# Side-chain replacements in a nanobody against a RelE/ParE family toxin

## The starting design

The starting design was a 112-residue nanobody (VHH) modelled against a bacterial RelE/ParE family toxin from a type II toxin-antitoxin system.

Target sequence: MVFIETSVFTRQIIELLDDDEYQALQTELMINPAKGDLIKEGGGIRKVRCAAKGKGKSGGIRVIYYWLCEDGQILMLLAYPKSAQDNLTDQQTAVLRNLVKDLSHHGSHLVR

Starting nanobody: EVQLVESGGGLVQAGGSLRLSCVASGIDLSNATIAWYRQPPGNERDWVATINPEKTKYADSVKGRFTVSRDNAKNTLYLQMNSLEPEDTATYYCWDILLSIWGQGTLVTVSS

This is the structural model for those sequences.
Amino acid sequence: MVFIETSVFTRQIIELLDDDEYQALQTELMINPAKGDLIKEGGGIRKVRCAAKGKGKSGGIRVIYYWLCEDGQILMLLAYPKSAQDNLTDQQTAVLRNLVKDLSHHGSHLVR
Amino acid sequence: EVQLVESGGGLVQAGGSLRLSCVASGIDLSNATIAWYRQPPGNERDWVATINPEKTKYADSVKGRFTVSRDNAKNTLYLQMNSLEPEDTATYYCWDILLSIWGQGTLVTVSS
């Protein structure tokens, strides 16, 4: 299982989770890549909830990802605090759906 | 290039009011999800409020005292802060969730 991060996700996750918390999230997704709920009209993107207690108890975060099961890859797309927003807007969903189309076409080449 | 620029901070007495501005360039705020955060001296950033086309949401600590509004013609977000308390002293930032970009911040100091 390979994790591929967008540059946006990389900047966000550093601020939201400590290393141990992020490793735990990755382990959960390796065991069950379908853990997150499918986002309506998201083209296969999923939302998973994650506790974030190591960085000042900021509460929960939301992680948006896409599982390329045929390639054994997980695209980590976006992370944000639950306090700021729970669900994606329709426009955010459309942006991420289009990004997933592009990344899945080039999935193994996009690390940032 | 996308930028968010905060302004309107300053020194104010407890019980006073300020209005902060967040001017965006390179993105259209009418459809964006933007959050206000604040960083008290020596502390982590705290969520204050979020606005998107569907709704506005406030942290409990500021509810009823702070109001977020948007002027789409000026591509500007406002944070009206009333009944200010010394605990509101912080650098205030606006933040775009999808692009993960921050403004430079504007300092608000509330004296007792």
């Amino acid at each position: 299982m390979v994790f591929i991060e967008t540059s946006v996700f990389t900047r966000q996750i550093i601020e939201l989770l400590d290393d141990d918390e992020y490793q735990a999230l990755q382990t959960e997704l390796m065991i069950n890549p379908a853990k997150g709920d499918l986002i309506k009209e998201g083209g296969g993107i999923r939302k998973v909830r994650c506790a974030a207690k190591g960085k000042g108890k900021s509460g929960g975060i939301r992680v948006i990802y896409y599982w390329l099961c045929e390639d054994g890859q997980i695209l980590m797309l976006l992370a944000y605090p639950k306090s700021a927003q729970d669900n994606l807007t329709d426009q955010q969903t459309a942006v991420l759906r289009n990004l997933v189309k592009d990344l899945s076409h080039h999935g193994s080449h996009l690390v940032r | 290039e996308v930028q968010l620029v905060e302004s309107g901070g300053g020194l104010v007495q407890a019980g006073g009011s300020l209005r902060l501005s967040c001017v965006a360039s390179g993105i259209d705020l009418s459809n964006a999800t933007i959050a206000w955060y604040r960083q008290p001296p020596g502390n982590e950033r705290d969520w204050v409020a979020t606005i998107n086309p569907e709704k506005t949401k406030y942290a409990d600590s500021v509810k009823g005292r702070f109001t977020v509004s948007r002027d789409n013609a000026k591509n500007t977000l406002y944070l009206q802060m009333n009944s200010l308390e010394p605990e509101d002293t912080a650098t205030y930032y606006c933040w775009d969730i999808l692009l993960s970009i921050w403004g430079q911040g504007t300092l608000v100091t509330v004296s007792s």

All structures and changes in binding described here were computed from predicted interfaces, and none was measured. Residues are numbered sequentially along each chain, without an antibody numbering scheme.

In the nanobody's CDR3, Ile97 lay against the target's Tyr80, Ala84 and Gln85, and Leu98 against Leu78, Gln92 and Val95. The backbones of residues 97 and 99 formed hydrogen bonds to the target's Gln12 and Arg11, respectively, while Ser100 touched Gln12.

In CDR2, Thr50 and Lys57 bonded to the target's backbone at Ala84 and Ser83, respectively, and framework Trp47 rested on both residues. Asn52 met the target's Thr89, and Glu54 lay near the like charge of its Asp90. In CDR1, Asn31 touched the target's Gln91, and Thr33 hydrogen-bonded to Gln85 and Gln92.

Each variant was made from the running best and compared with it. Replacements always refer to the nanobody.

## The CDR2 edge and the centre of CDR3

The first variant changed asparagine 52 to leucine and was predicted to bind worse. Asn52 had rested on the target's Thr89, but with leucine the nanobody could not be placed reliably. The two side chains are similar in size, so the loss of polarity beside this target loop may have been responsible.

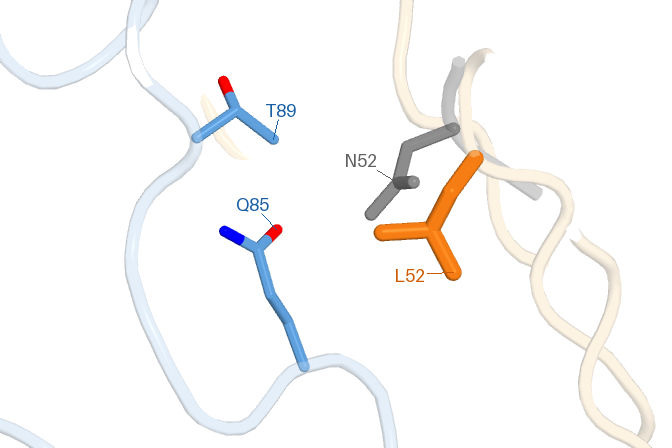
Asparagine 52 to leucine near the target's Gln85 and Thr89, with the old side chain in gray, the new one in orange and target residues in blue. Here and below, any dashes link polar atoms that lie close in one sampled model; the discussion ignores those that don't recur across predictions.

Replacing leucine 98 with methionine gave a predicted gain and became the running best. Methionine kept the contacts with the target's Leu78, Gln92 and Val95 and also reached Leu96. Its longer, flexible side chain probably fitted further into this largely hydrophobic patch. Elsewhere, the nanobody's Glu54 came against the target's Thr89, and Ile97 lost its contact with Ala84.

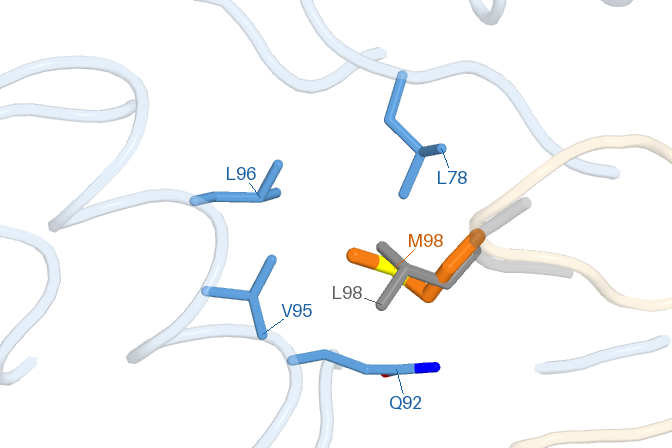
Leucine 98 to methionine among the target's Leu78, Gln92, Val95 and Leu96.

Methionine 98 to alanine, together with serine 100 to arginine, was predicted to be highly damaging. No dependable arrangement of the complex emerged. Alanine is too short to fill the space methionine had occupied, and arginine put a long, positive side chain where serine had touched the target's Gln12, near Arg11. Either could have caused the loss.

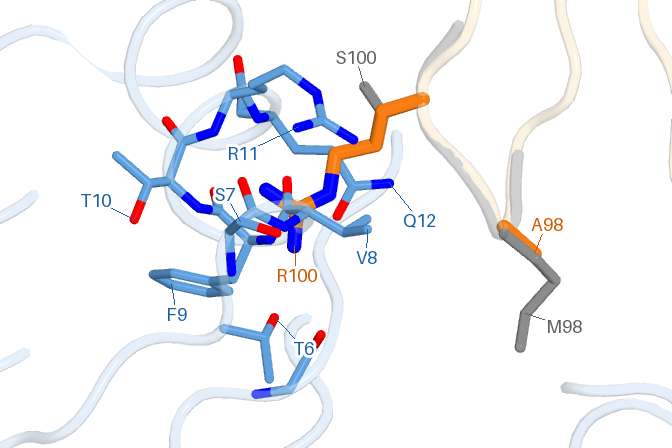
Methionine 98 to alanine and serine 100 to arginine, laid onto the earlier pose near target residues including Val8, Arg11 and Gln12.

## CDR1 and CDR2 along the target's Ala84 to Gln92

A variant combining threonine 33 to isoleucine with serine 100 to proline was far inferior by the score, and its position on the target was uncertain. Isoleucine lacks the hydroxyl through which Thr33 could bond to the target's Gln92. Proline would restrict the CDR3 backbone where serine had met Gln12. The two effects could not be separated.

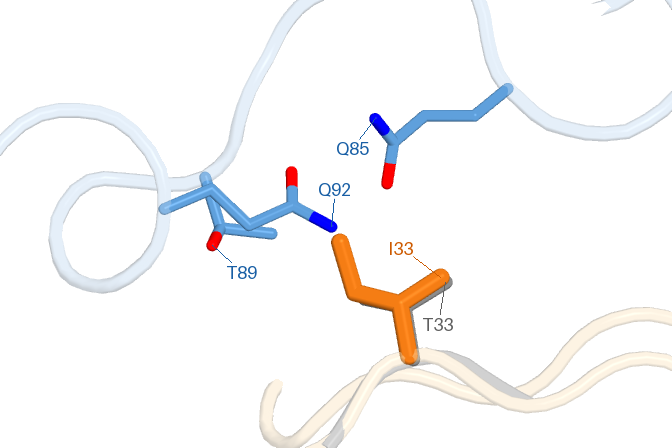
Threonine 33 to isoleucine, laid onto the earlier pose near the target's Gln85, Thr89 and Gln92.

Changing asparagine 31 to isoleucine was expected to help, and this variant became the running best. Both side chains lay against the target's Gln91, so the contacts did not explain the gain. One possibility is that isoleucine covered the nonpolar part of the glutamine side chain more effectively.

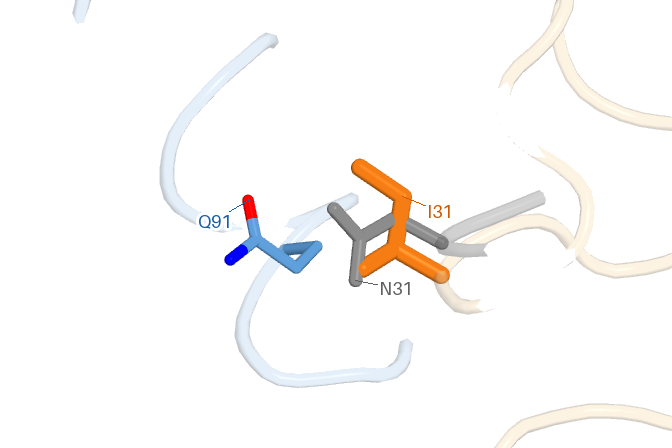
Asparagine 31 to isoleucine beside the target's Gln91.

Threonine 33 to leucine, made alone, brought a large predicted loss. The model no longer settled on a binding mode, and leucine could not have supplied the hydrogen bond to the target's Gln92. As with isoleucine, a larger nonpolar residue seemed poorly suited to a site bordered by the target's glutamines.

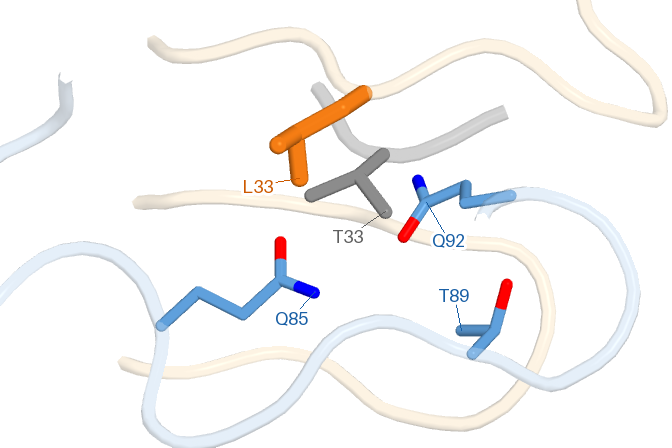
Threonine 33 to leucine near the target's Gln85, Thr89 and Gln92.

When threonine 50 to asparagine was paired with asparagine 52 to tyrosine, the nanobody was predicted to bind much worse and had no reliable placement. Thr50 had both touched the target's Ala84 and bonded to its backbone, a geometry that asparagine might not reproduce. Tyrosine also added considerable bulk beside the target's Thr89. Neither replacement could be singled out.

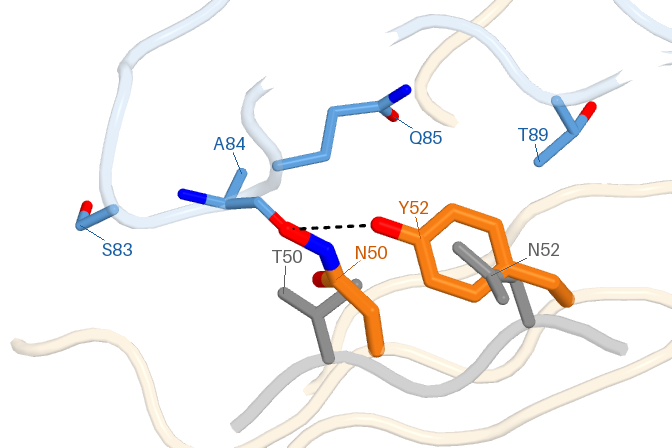
Threonine 50 to asparagine and asparagine 52 to tyrosine near the target's Ser83, Ala84, Gln85 and Thr89.

## CDR3 and the CDR2 contact with the target's backbone

Returning methionine 98 to leucine was expected to hurt. Leucine still met the target's Leu78, Gln92 and Val95, but fell short of Leu96. This mirrored the earlier result, now with Ile31 present, and supported the inference that methionine's extra reach was useful.

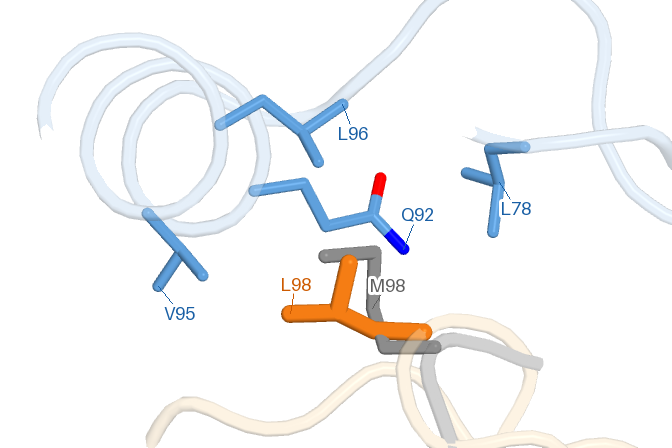
Methionine 98 to leucine among the target's Leu78, Gln92, Val95 and Leu96.

Leucine 99 to alanine with serine 100 to tyrosine produced a large predicted loss and an unreliable model of the complex. Residue 99 had bonded to the target's Arg11 through its backbone, which alanine could in principle also do. Tyrosine may have crowded the target's helix around Gln12, although an effect of the shorter side chain at 99 could not be excluded.

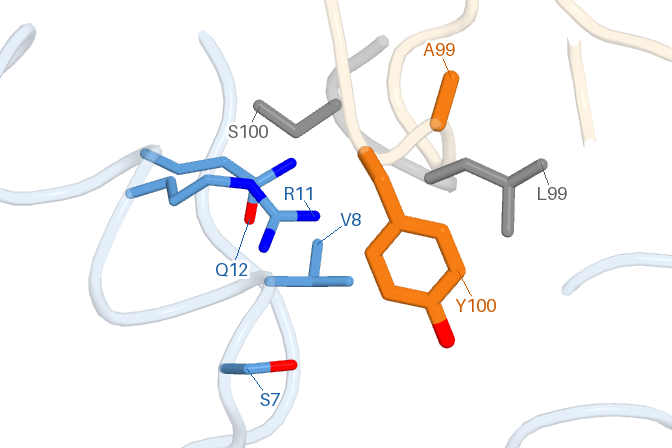
Leucine 99 to alanine and serine 100 to tyrosine, laid onto the earlier pose near the target's Ser7, Val8, Arg11 and Gln12.

The replacement of threonine 50 with phenylalanine was predicted to be severely damaging, leaving no convincing docked structure. Phenylalanine has no side-chain group to bond to the backbone of the target's Ala84, and its ring probably needed more room than was available. Together with the asparagine variant, this suggested a close fit around the small threonine.

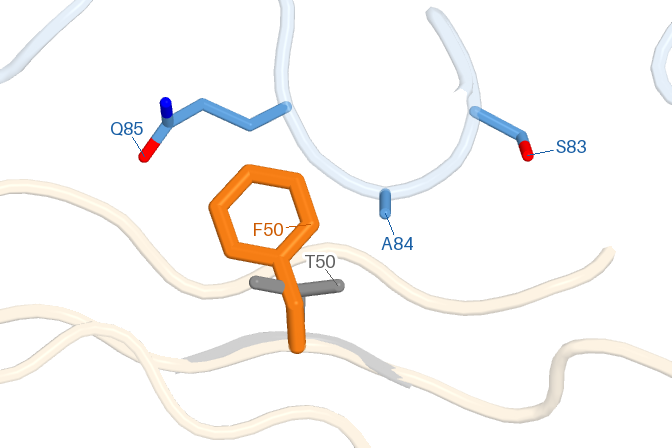
Threonine 50 to phenylalanine, laid onto the earlier pose near the target's Ser83, Ala84 and Gln85.

With isoleucine 97 changed to threonine, the design was predicted to bind far worse, and its orientation became uncertain. Ile97 had lain against the target's Tyr80 and Gln85 while its backbone bonded to Gln12. Threonine keeps the branched shape but is smaller and polar, so it probably offered too little hydrophobic surface to the tyrosine ring.

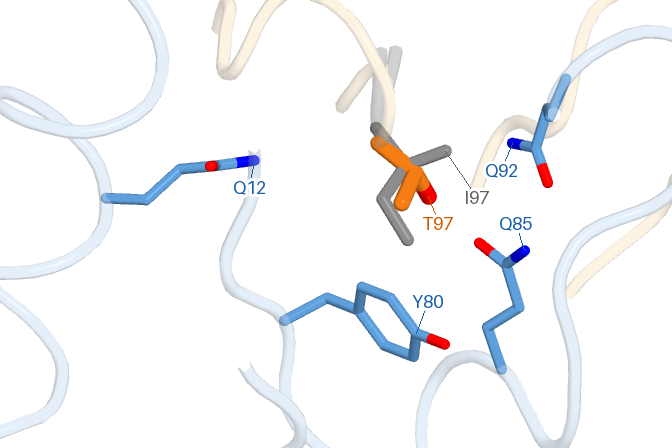
Isoleucine 97 to threonine near the target's Gln12, Tyr80, Gln85 and Gln92.

## CDR3 and its surroundings between the target's helices

Leucine 99 to threonine was predicted to be advantageous and was carried forward as the running best. The backbone hydrogen bond to the target's Arg11 remained and no new contact appeared, leaving the gain unexplained by contacts. Threonine may have favored the local backbone shape or reduced exposed hydrophobic surface.

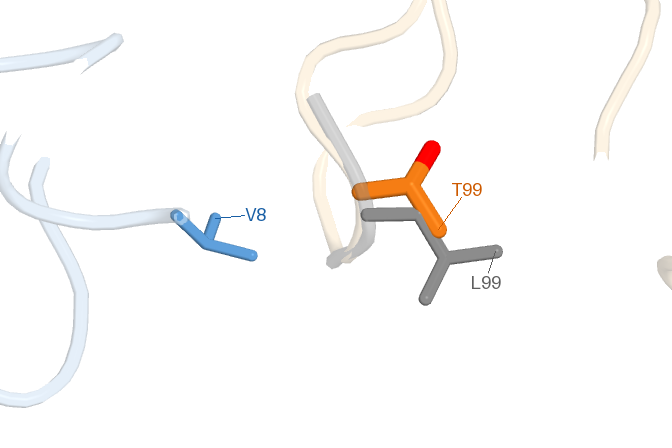
Leucine 99 to threonine beside the target's Val8.

Methionine 98 to isoleucine was far inferior by the score. The well-defined fit against the target's Leu78, Gln92, Val95 and Leu96 gave way to an uncertain model. Because leucine had been accommodated here, hydrophobicity alone was apparently insufficient. Isoleucine is shorter than methionine and, unlike leucine, branches next to the backbone, which may have prevented it from entering the patch.

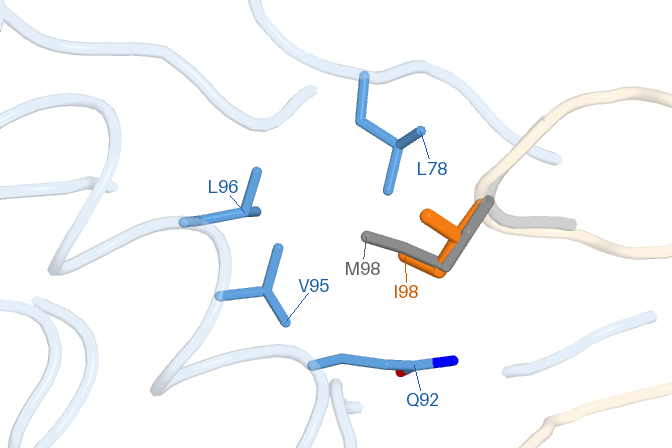
Methionine 98 to isoleucine near the target's Leu78, Gln92, Val95 and Leu96.

A large predicted loss followed the change of tryptophan 95 to phenylalanine. Tryptophan had only grazed the target's Gln12, Tyr80, Pro81 and Ala84, whereas phenylalanine settled against Gln12. The nanobody's Ile97 lost its backbone bond to Gln12 and its contact with Gln85, although it gained Ala84, and Ser100 came against the target's Arg11. The larger ring therefore seemed to matter by holding CDR3 in position.

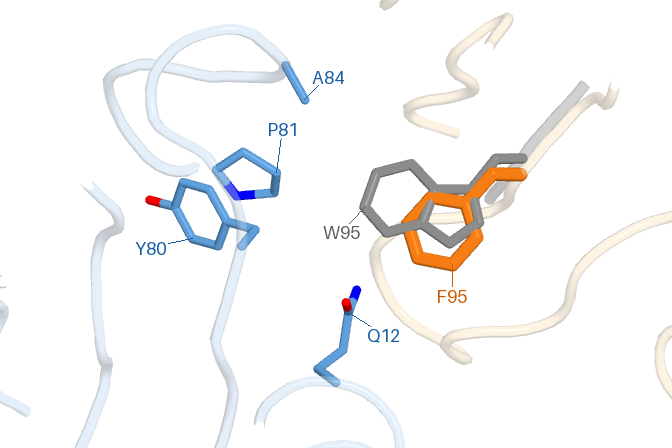
Tryptophan 95 to phenylalanine near the target's Gln12, Tyr80, Pro81 and Ala84.

Asparagine 52 to aspartate, combined with serine 100 to asparagine, was superior by the score and became the running best. The new residues kept their respective contacts with the target's Thr89 and Gln12. The nanobody's Pro53 now met the target's Gln91 and Trp95 met Pro81, while Thr33 lost a hydrogen bond to Gln85. These compact polar replacements may have allowed a small adjustment of the interface, but their individual contributions were unknown.

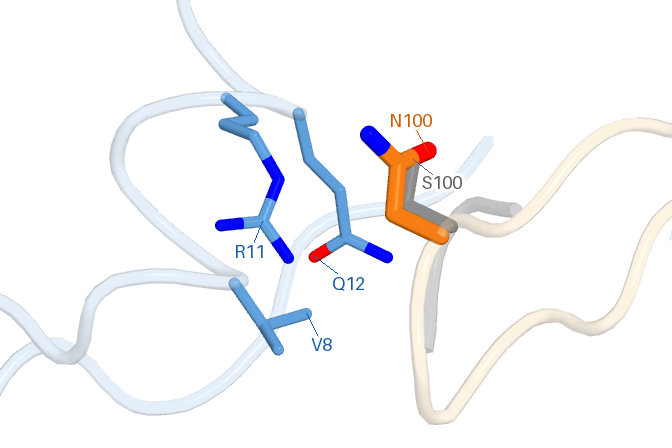
Serine 100 to asparagine near the target's Val8, Arg11 and Gln12.

Replacing methionine 98 with lysine was expected to hurt greatly, and no trustworthy complex was obtained. Lysine is long and unbranched like methionine, but ends in a positive charge. Burying that charge among the target's Leu78, Val95 and Leu96 would probably be costly.

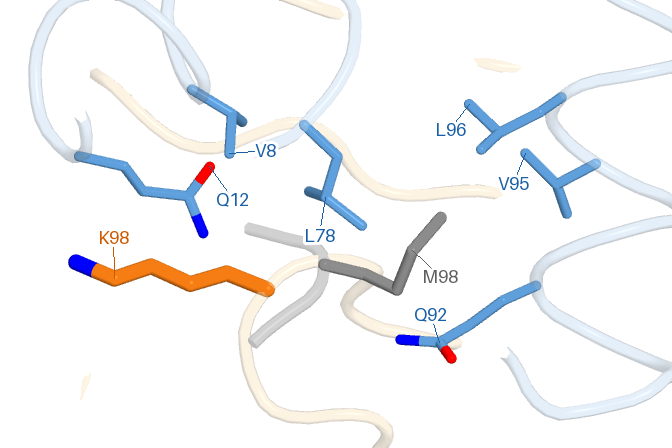
Methionine 98 to lysine near target residues including Leu78, Gln92, Val95 and Leu96.

Isoleucine 97 to leucine was predicted to be tolerated, with essentially no change, and the running best kept isoleucine. Leucine preserved the backbone bond to the target's Gln12 and the contacts with Tyr80 and Gln85, and added Leu78. The nanobody's Thr33 regained its bond to Gln85, but the contacts of Pro53 with Gln91 and Trp95 with Pro81 were lost. These shifts may have offset one another. Set beside threonine, the result suggested that hydrophobic bulk mattered more here than branching.

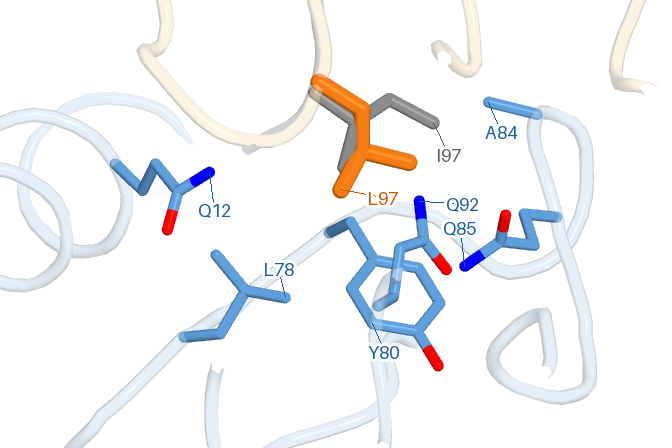
Isoleucine 97 to leucine near target residues including Gln12, Leu78, Tyr80 and Gln85.

## The interface as a whole

The best design carried five replacements: asparagine 31 to isoleucine, asparagine 52 to aspartate, leucine 98 to methionine, leucine 99 to threonine and serine 100 to asparagine. It was predicted to bind far better than the starting design, and its interface was modelled with confidence.

Final nanobody: EVQLVESGGGLVQAGGSLRLSCVASGIDLSIATIAWYRQPPGNERDWVATIDPEKTKYADSVKGRFTVSRDNAKNTLYLQMNSLEPEDTATYYCWDIMTNIWGQGTLVTVSS

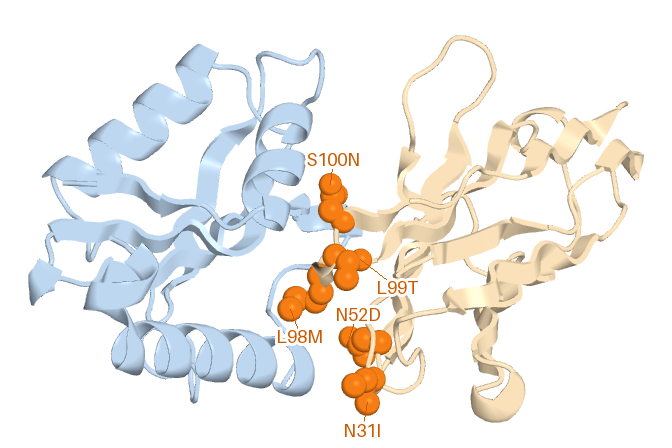
The whole final complex, with the target in pale blue, the nanobody in pale orange and side chains that differ from the start as orange spheres.

The predictions favored a hydrophobic centre in CDR3. Position 98 did best with a long, flexible, uncharged methionine reaching the target's Leu78, Val95 and Leu96. Position 97 suited isoleucine or leucine against the target's Tyr80, with Trp95 apparently supporting the loop. Backbone hydrogen bonds from residues 97 and 99 tied CDR3 to the target's Gln12 and Arg11.

Around this centre, the predictions mostly favored compact polar residues: threonine at 33, 50 and 99, and the pair Asp52 and Asn100. Position 31 was the exception, preferring isoleucine to asparagine against the target's Gln91. Trp47 and Lys57 maintained contacts with the target's Ser83 region but were never varied.

The predictions argued against lysine or isoleucine at 98, a small polar residue at 97, a smaller ring at 95, and larger or more hydrophobic side chains at 33, 50 and 52. Arginine, tyrosine and proline at 100 also appeared only in variants with large predicted losses, but each had a second replacement, so the case against them was less certain.